Interviewer: The target is a bacterial alkylhydroperoxidase-like protein of the AhpD family, with this sequence: MSRILPVSNPPGDVATTLAAIKSKLGMVPNLYATIGHSSTVLNAYLAFSDALSKGRLSAKQRELIALAIAQVNQCQYCLSAHTLIAGNTGLAKHHIKEARQAKADNALDQALITLAVDLVEQRGELTTEQLDIANENGVDSELIFEVLGLVTANIFTNYANHLAQTDIDFPEVSLTV

The starting minibinder is: RTLYEQMSPSQRKRFDDFAAVFRENWADDLNDKGLSKEDHDDFLDFRNEYFDHMMRKILAEGD

Structure prediction before any mutation:
């Protein structure tokens, strides 16, 4: 049972936003209905998430990063949701399991995941060596900031689900990889 | 009986509406994207698992 229940009778602006989500996804994820206790925060998160989807990171790369971060932060809700979303990008089951172990099958994707995990674990404080390794594997300054943006967006959803103990409304994935 | 066969007409409509949106918006980018047979089979497994999950949710909610 969640600790902060999804909004059951949202005010007009939140209701409109949640209806748009339902139109796009076919259902309203509990996460969004929970964040919707704050219209301001829900709208800010959705706008930020949408902008991040238009950068140089592919949908597959964004899901690899999301899976790795959700595993580091032990967010079962996020692991369950992103496993489904990642499968929907065409990532195979073994790619998903590897990403949860901070592994990828090519140098660029590996560098992206490593950078993301380092940023989470070190609270943004990278060593020069960690930054140099990212640069050497094709992660330039533009991609570094896209990864940072995605890291903070995923921390936000990881923490929102931990705070609320959000009920999982996707096929459940175990925290044990 | 399948999960779908267990549902009432109104439950089936709720599921069918969800499934139509899912196919249109979630899966659109995967059609003919050059997936290997294995990657395509994994996608179908994810979809089927999600569809089963949604049918079970709708059954539990009642009419």
């Amino acid at each position: 049972m969640s600790r902060i229940l999804p909004v059951s009778n949202p005010p007009g602006d939140v209701a409109t936003t949640l209806a748009a989500i339902k139109s796009k996804l076919g259902m309203v994820p509990n996460l969004y209905a929970t964040i919707g206790h704050s219209s301001t925060v829900l709208n800010a998160y959705l706008a930020f998430s949408d902008a991040l989807s238009k950068g140089r990171l592919s949908a597959k790369q964004r899901e690899l990063i999301a899976l790795a971060i959700a595993q580091v932060n032990q967010c079962q809700y996020c692991l369950s949701a992103h496993t489904l979303i990642a499968g929907n990008t065409g990532l195979a089951k073994h790619h998903i399991k590897e990403a949860r172990q901070a592994k990828a099958d090519n140098a660029l994707d590996q560098a992206l995941i490593t950078l993301a995990v380092d940023l989470v674990e070190q609270r943004g404080e990278l060593t020069t060596e960690q930054l140099d390794i990212a640069n050497e594997n094709g992660v330039d300054s533009e991609l570094i900031f896209e990864v940072l943006g995605l890291v903070t967006a995923n921390i936000f959803t990881n923490y929102a689900n931990h705070l609320a103990q959000t009920d999982i409304d996707f096929p459940e994935v175990s925290l044990t990889v | 009986r399948t999960l779908y066969e267990q549902m009432s007409p109104s439950q089936r409509k709720r599921f069918d509406d969800f499934a139509a949106v899912f196919r249109e918006n979630w899966a659109d980018d995967l059609n003919d994207k050059g997936l290997s047979k294995e990657d395509h089979d994994d996608f179908l497994d994810f979809r089927n698992e999600y569809f089963d999950h949604m049918m079970r949710k709708i059954l539990a909610e009642g009419d």

All structures and changes in binding discussed here are computed predictions, with no measurement behind them.

In round one, what does A27S/F46P do to the binder?

Designer: Predicted affinity is much lower, and no reliable bound structure emerges. Binder A27 only grazes target N88, but F46 rests against target T83, G87, K93 and I96. Proline removes that ring and probably disrupts the binder's second helix, though the two mutations aren't tested separately.

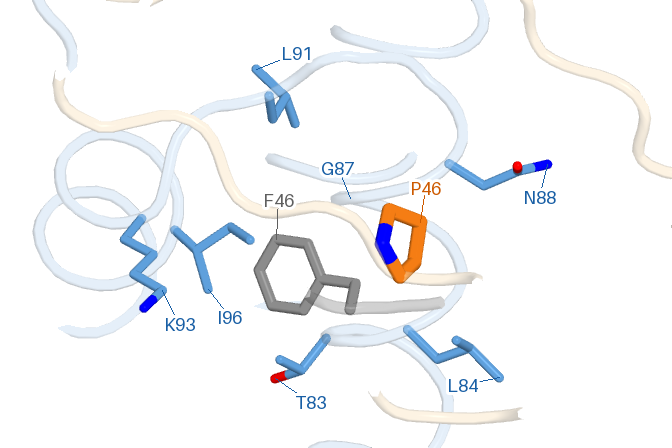
Binder F46P near target T83, G87, K93 and I96, with the old side chain gray, the new one orange and target residues blue. Here and below, any dashes link polar atoms that lie close in one sampled model; the description keeps to bonds found in a majority of the models.

Interviewer: Round two is D42Q. What happens?

Designer: It lowers predicted affinity. Binder D42, in the second helix, touches target A92 and K93 and hydrogen-bonds to the K93 backbone. Glutamine keeps only the A92 contact, and the salt bridge from binder D45 to K93 also disappears. The short aspartate may help hold this region in place.

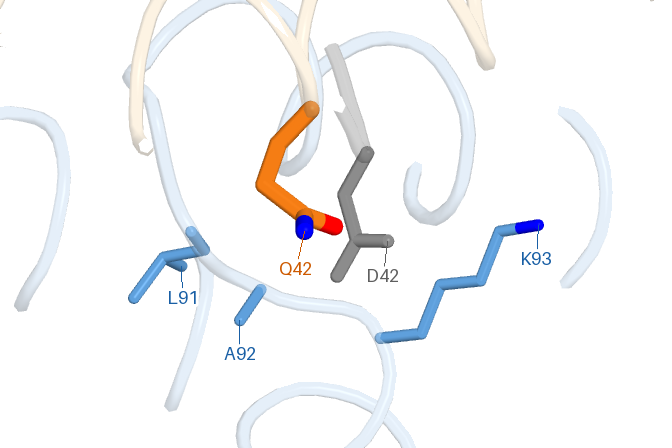
Binder D42Q beside target L91, A92 and K93.

Interviewer: And D39A in round three?

Designer: Predicted affinity is higher, so D39A enters the parent sequence. Both side chains merely brush target G90 and A92, but neighboring binder E38 gains a hydrogen bond to target H94. Alanine may steady the second helix, since it favors helices more than aspartate does.

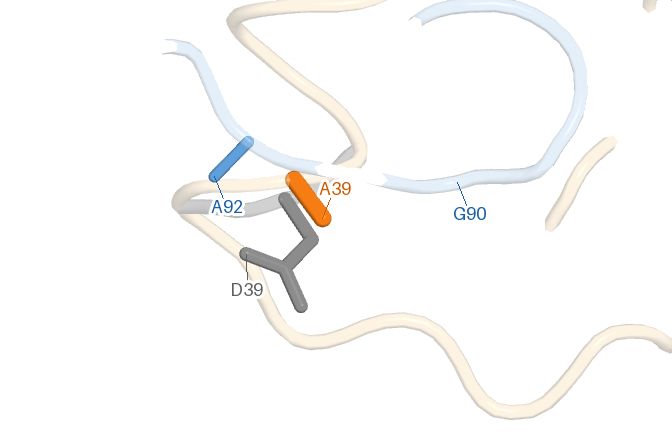
Binder D39A with target G90 and A92.

Interviewer: How does F18D fare in round four?

Designer: Predicted affinity drops. Binder F18, in the first helix, lies against target loop residues G26 and M27. Aspartate instead forms a salt bridge with target K22, while binder V21, Y50 and M54 lose touch with target L25, F170 and M27, respectively. The charge pair apparently cannot replace the nonpolar packing.

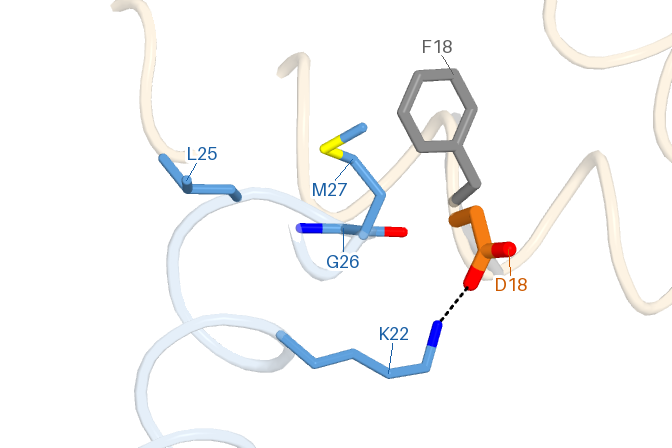
Binder F18D among target K22, L25, G26 and M27.

Interviewer: What comes of F18N/D45Q in round five?

Designer: The pair has far lower predicted affinity. Binder N18 hardly reaches target G26, and target M27 loses its contacts with binder positions 18 and 54. Binder Q45 still touches and hydrogen-bonds to target K93, but being neutral, it cannot keep the salt bridge. Either mutation could account for much of the loss.

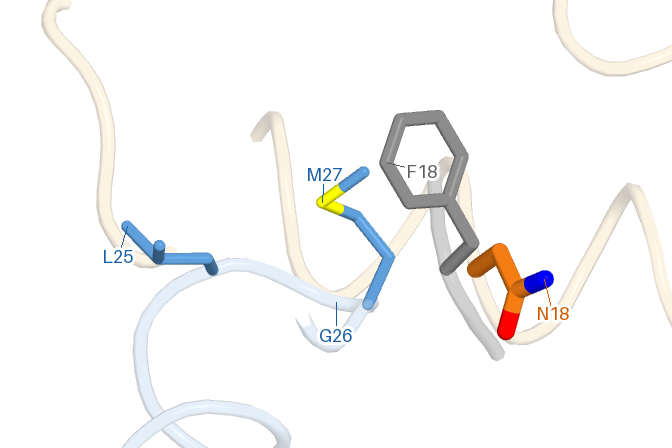
Binder F18N next to target L25, G26 and M27.

Interviewer: Round six brings D42F/F46I. What is the result?

Designer: Predicted affinity is lower than the parent's. Binder F42 takes over target G87 and I96 from position 46 and touches K93, while I46 meets only target L84. The hydrogen bond to the K93 backbone is gone, as are binder D45's salt bridge and M54's contact with target M27. Moving the ring seems not to make up for those losses.

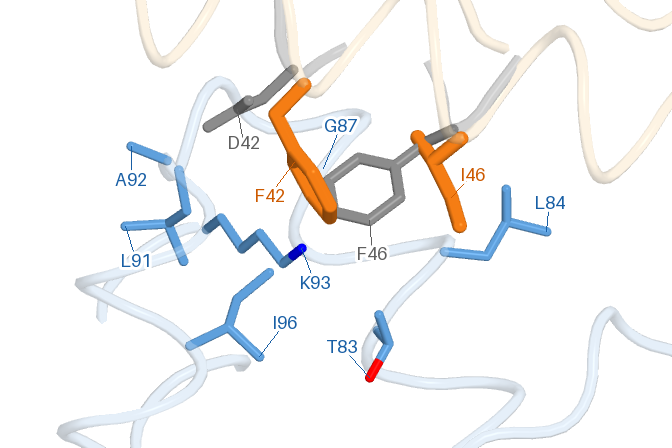
Binder D42F/F46I with target T83, L84, G87, K93 and I96.

Interviewer: What about W26L/Y50M in round seven?

Designer: Predicted affinity is about the same, and the parent sequence stays. Binder W26 contacts target L25, L84, I85 and N88, whereas leucine reaches only N88. Binder M50 preserves tyrosine's contacts with target L84, F170 and P171. Elsewhere, binder F22 gains target L84 and binder F43 loses N88. Methionine plausibly suits this nonpolar patch, and F22 may offset the smaller leucine.

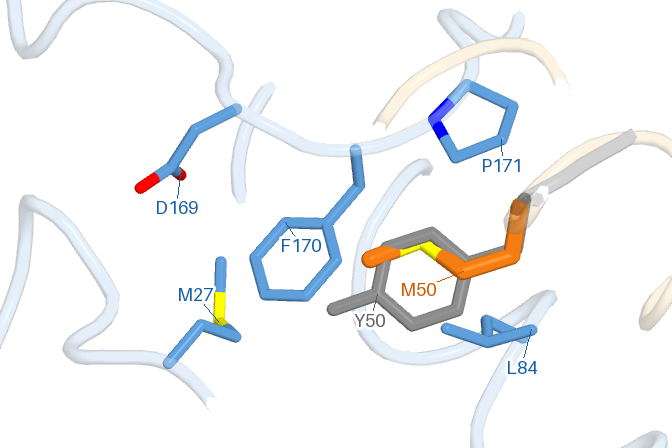
Binder Y50M near target L84, F170 and P171.

Interviewer: Round eight is D28P/D29V. How does it compare?

Designer: It gives higher predicted affinity, and both mutations join D39A in the parent sequence. Neither aspartate, late in the first helix, has a lasting target contact, nor does P28. Binder V29 now leans on target N88, and binder E38, A39 and F43 gain packing against target H94, A92 and G87, respectively. The pair may reshape the end of the helix for a closer fit, but neither mutation can be credited alone.

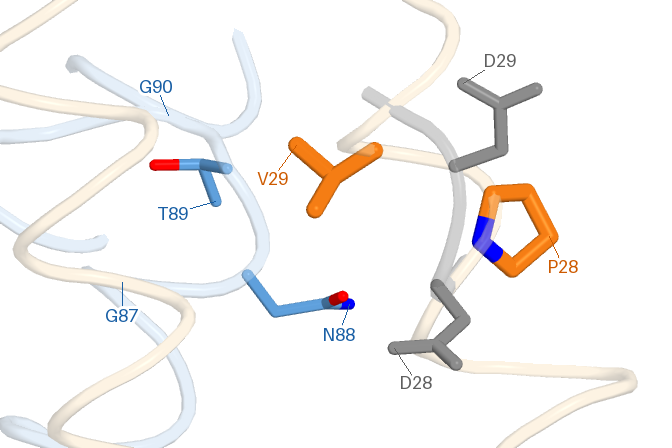
Binder D28P/D29V near target G87, N88, T89 and G90, with the old binder laid onto the new pose.

Interviewer: And V21E/F43D in round nine?

Designer: Predicted affinity falls sharply. Binder V21 touches target L25 and G26, but glutamate keeps only G26. Binder F43 covers target G87 and N88, which aspartate just skims. Binder W26 shifts from target I85 to G87, and E38 and A39 lose their recently gained packing. Burying charges against these uncharged surfaces is probably costly, though the effects can't be separated.

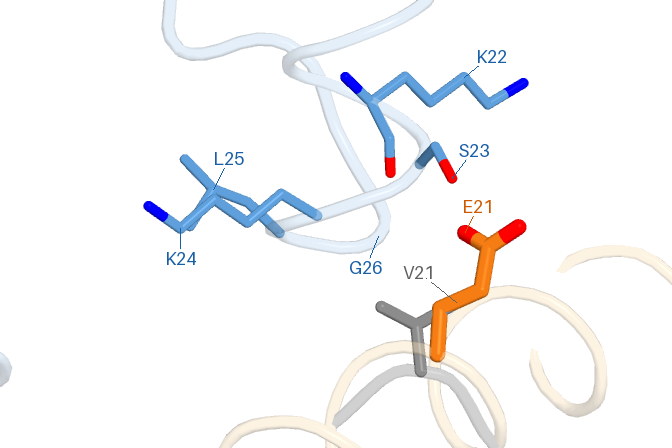
Binder V21E alongside target K24, L25 and G26.

Interviewer: What does D42Y do in round ten?

Designer: Predicted affinity is much lower. Binder D42 fits against target A92 and K93 and bonds to the K93 backbone, whereas the tyrosine variant cannot be placed on the target with confidence. The ring may be too bulky, but there are no dependable new contacts to confirm that.

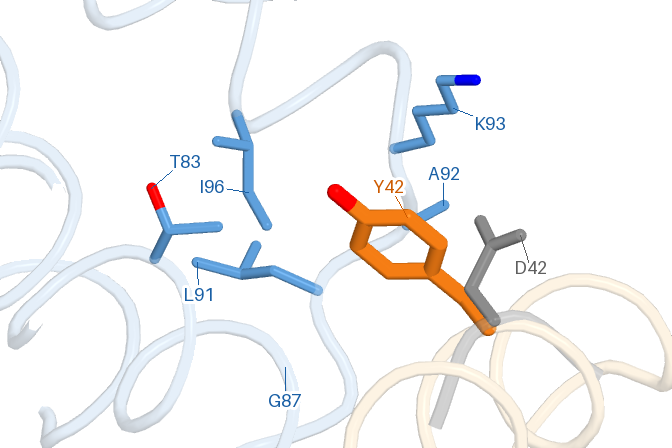
Binder D42Y with target G87, A92, K93 and I96.

Interviewer: And D42E in round eleven?

Designer: This too has far lower predicted affinity. Glutamate keeps the charge, both contacts and the backbone hydrogen bond, so local contacts don't explain it. Further away, binder W26, V29 and E38 lose target I85, N88 and A92, respectively, while binder H53 gains a hydrogen bond to the target F170 backbone. Perhaps the extra methylene nudges the whole binder out of position.

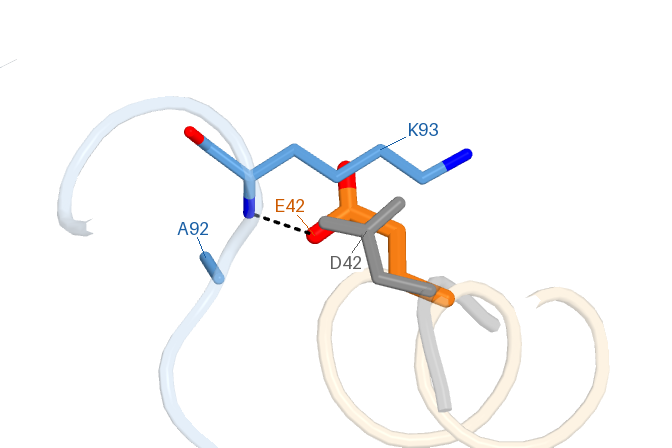
Binder D42E beside target A92 and K93.

Interviewer: Round twelve is F18Y. What follows?

Designer: Predicted affinity goes down. Binder Y18 retains target G26 but loses M27, and binder W26, E38 and A39 lose packing against target I85, H94 and A92, respectively. Every replacement tried at position 18 is more polar and gives up M27, which suggests that this spot prefers a plain nonpolar ring.

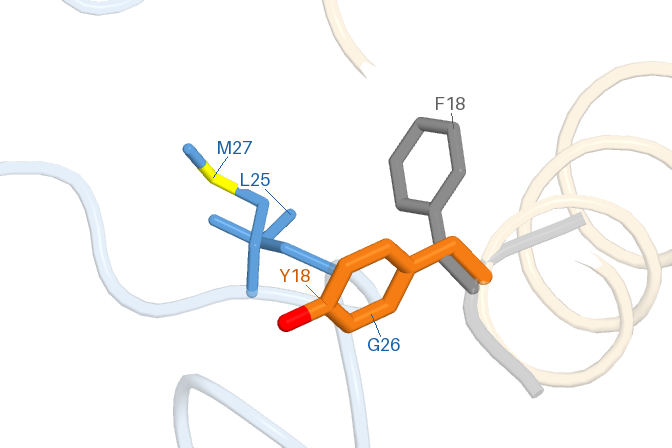
Binder F18Y near target L25, G26 and M27.

Interviewer: How about M7L in round thirteen?

Designer: Predicted affinity is essentially unchanged, so the parent sequence keeps methionine. Binder position 7 lies in a loop, and neither side chain makes sustained contact with the target.

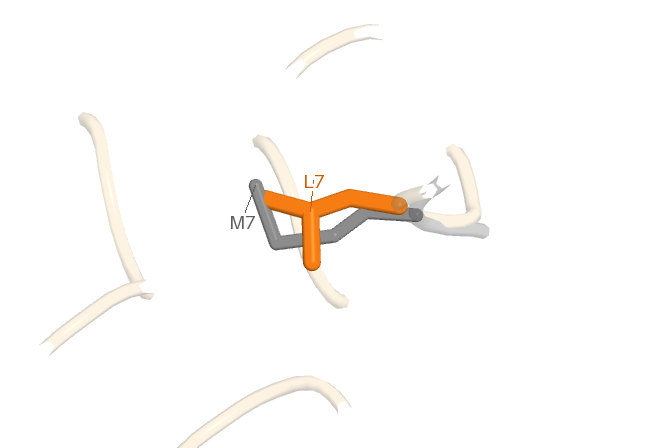
Binder M7L, with no target residue close enough to be drawn.

Interviewer: What happens with F43A in round fourteen?

Designer: Predicted affinity rises, and F43A is carried forward. The binder's ring had lain against target G87 and N88, while alanine scarcely meets G87. However, binder F22 now reaches target L84, W26 reaches target G87, and the backbone of binder N25 hydrogen-bonds to target N88. Binder W26, E38 and A39 give up packing against target I85, H94 and A92. Removing bulk may let the first helix settle more favorably.

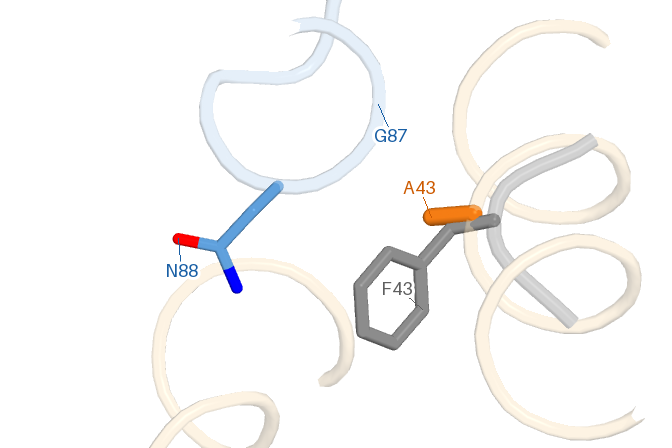
Binder F43A next to target G87 and N88.

Interviewer: Round fifteen is N25Q/H53R. Where does that land?

Designer: Predicted affinity stays roughly level, and neither mutation is kept. Binder Q25 retains its backbone hydrogen bond to target N88 but loses the bond to the target K24 backbone. Binder R53 lies along target D169, F170 and P171 as histidine does, but bonds to the backbone of I168 and F170 instead of D169. Binder A39 regains target A92, while F22 loses target L84. These exchanges may cancel out.

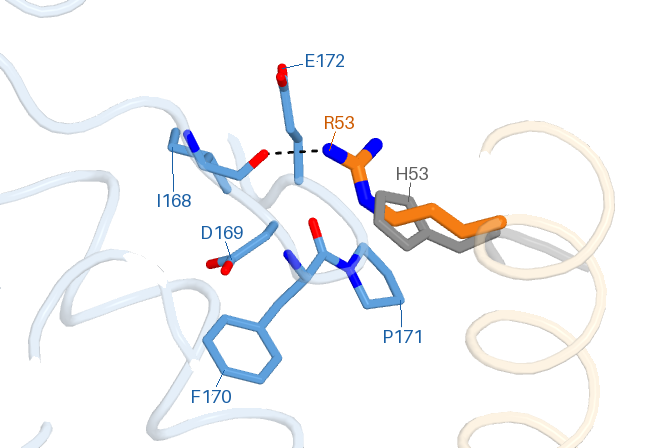
Binder H53R with target I168, D169, F170 and P171.

Interviewer: And A43R in round sixteen?

Designer: Predicted affinity is lower, so alanine stays. Its faint touch on target G87 gives way to an arginine with no stable target contact. Binder F22 and L35 lose target L84 and G90, respectively, and binder N25 loses its hydrogen bond to target N88. A long, charged side chain seems to undo the fit that alanine allows.

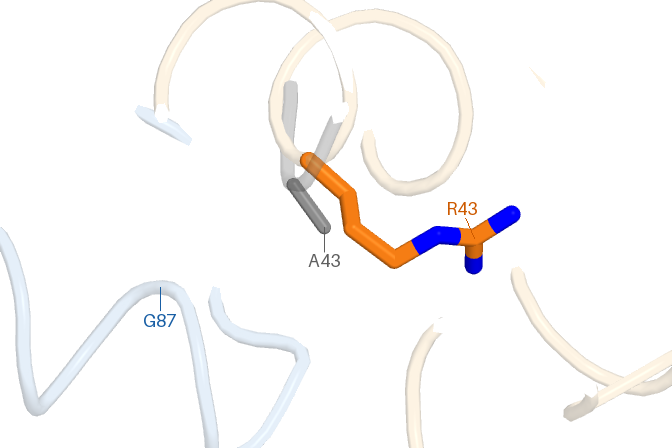
Binder A43R near target G87.

Interviewer: Which design ranks highest overall?

Designer: The round fourteen variant, carrying D28P/D29V/D39A/F43A. Its predicted affinity is far higher than the starting design's, and its interface is modelled with confidence. Its sequence is: RTLYEQMSPSQRKRFDDFAAVFRENWAPVLNDKGLSKEAHDDALDFRNEYFDHMMRKILAEGD

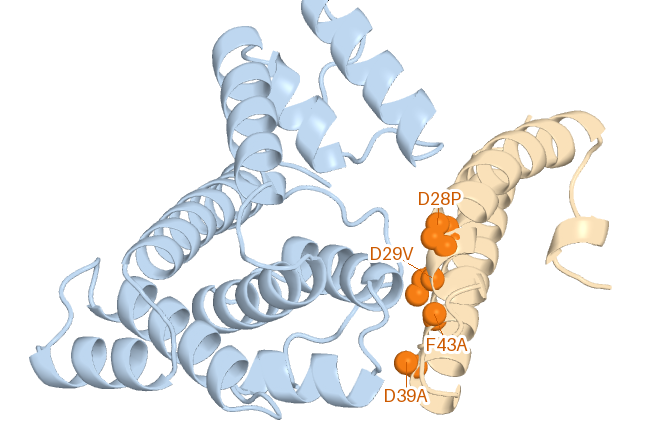
The whole final complex, with the target pale blue, the binder pale orange and side chains that differ from the start as orange spheres.

Interviewer: So what does this target want from a binder?

Designer: The predictions favor two helices that present nonpolar side chains alongside a few precisely placed polar ones. On the first, binder F18 and V21 cover target L25 to M27, while F22, W26 and V29 meet the target helix from L84 to N88. Binder N25 adds hydrogen bonds to target K24 and N88.

On the second helix, binder F46 spans target T83, G87, K93 and I96. Target K93 also pairs with binder D42 through its backbone and D45 through its charge. Aspartate at 42 outranks every alternative tried, even glutamate. Binder E38 bonds to target H94, and E49, Y50 and H53 line the target loop from D169 to P171.

The predictions also favor alanine at binder positions 39 and 43, and proline with valine at 28 and 29. Positions 25, 26, 50 and 53 tolerate the paired replacements tried. They argue against added polarity at 18, longer side chains at 42, and bulk or charge at 43. Charging position 21, neutralizing 45 and removing the ring at 46 also look unfavorable, though that evidence comes only from paired mutations.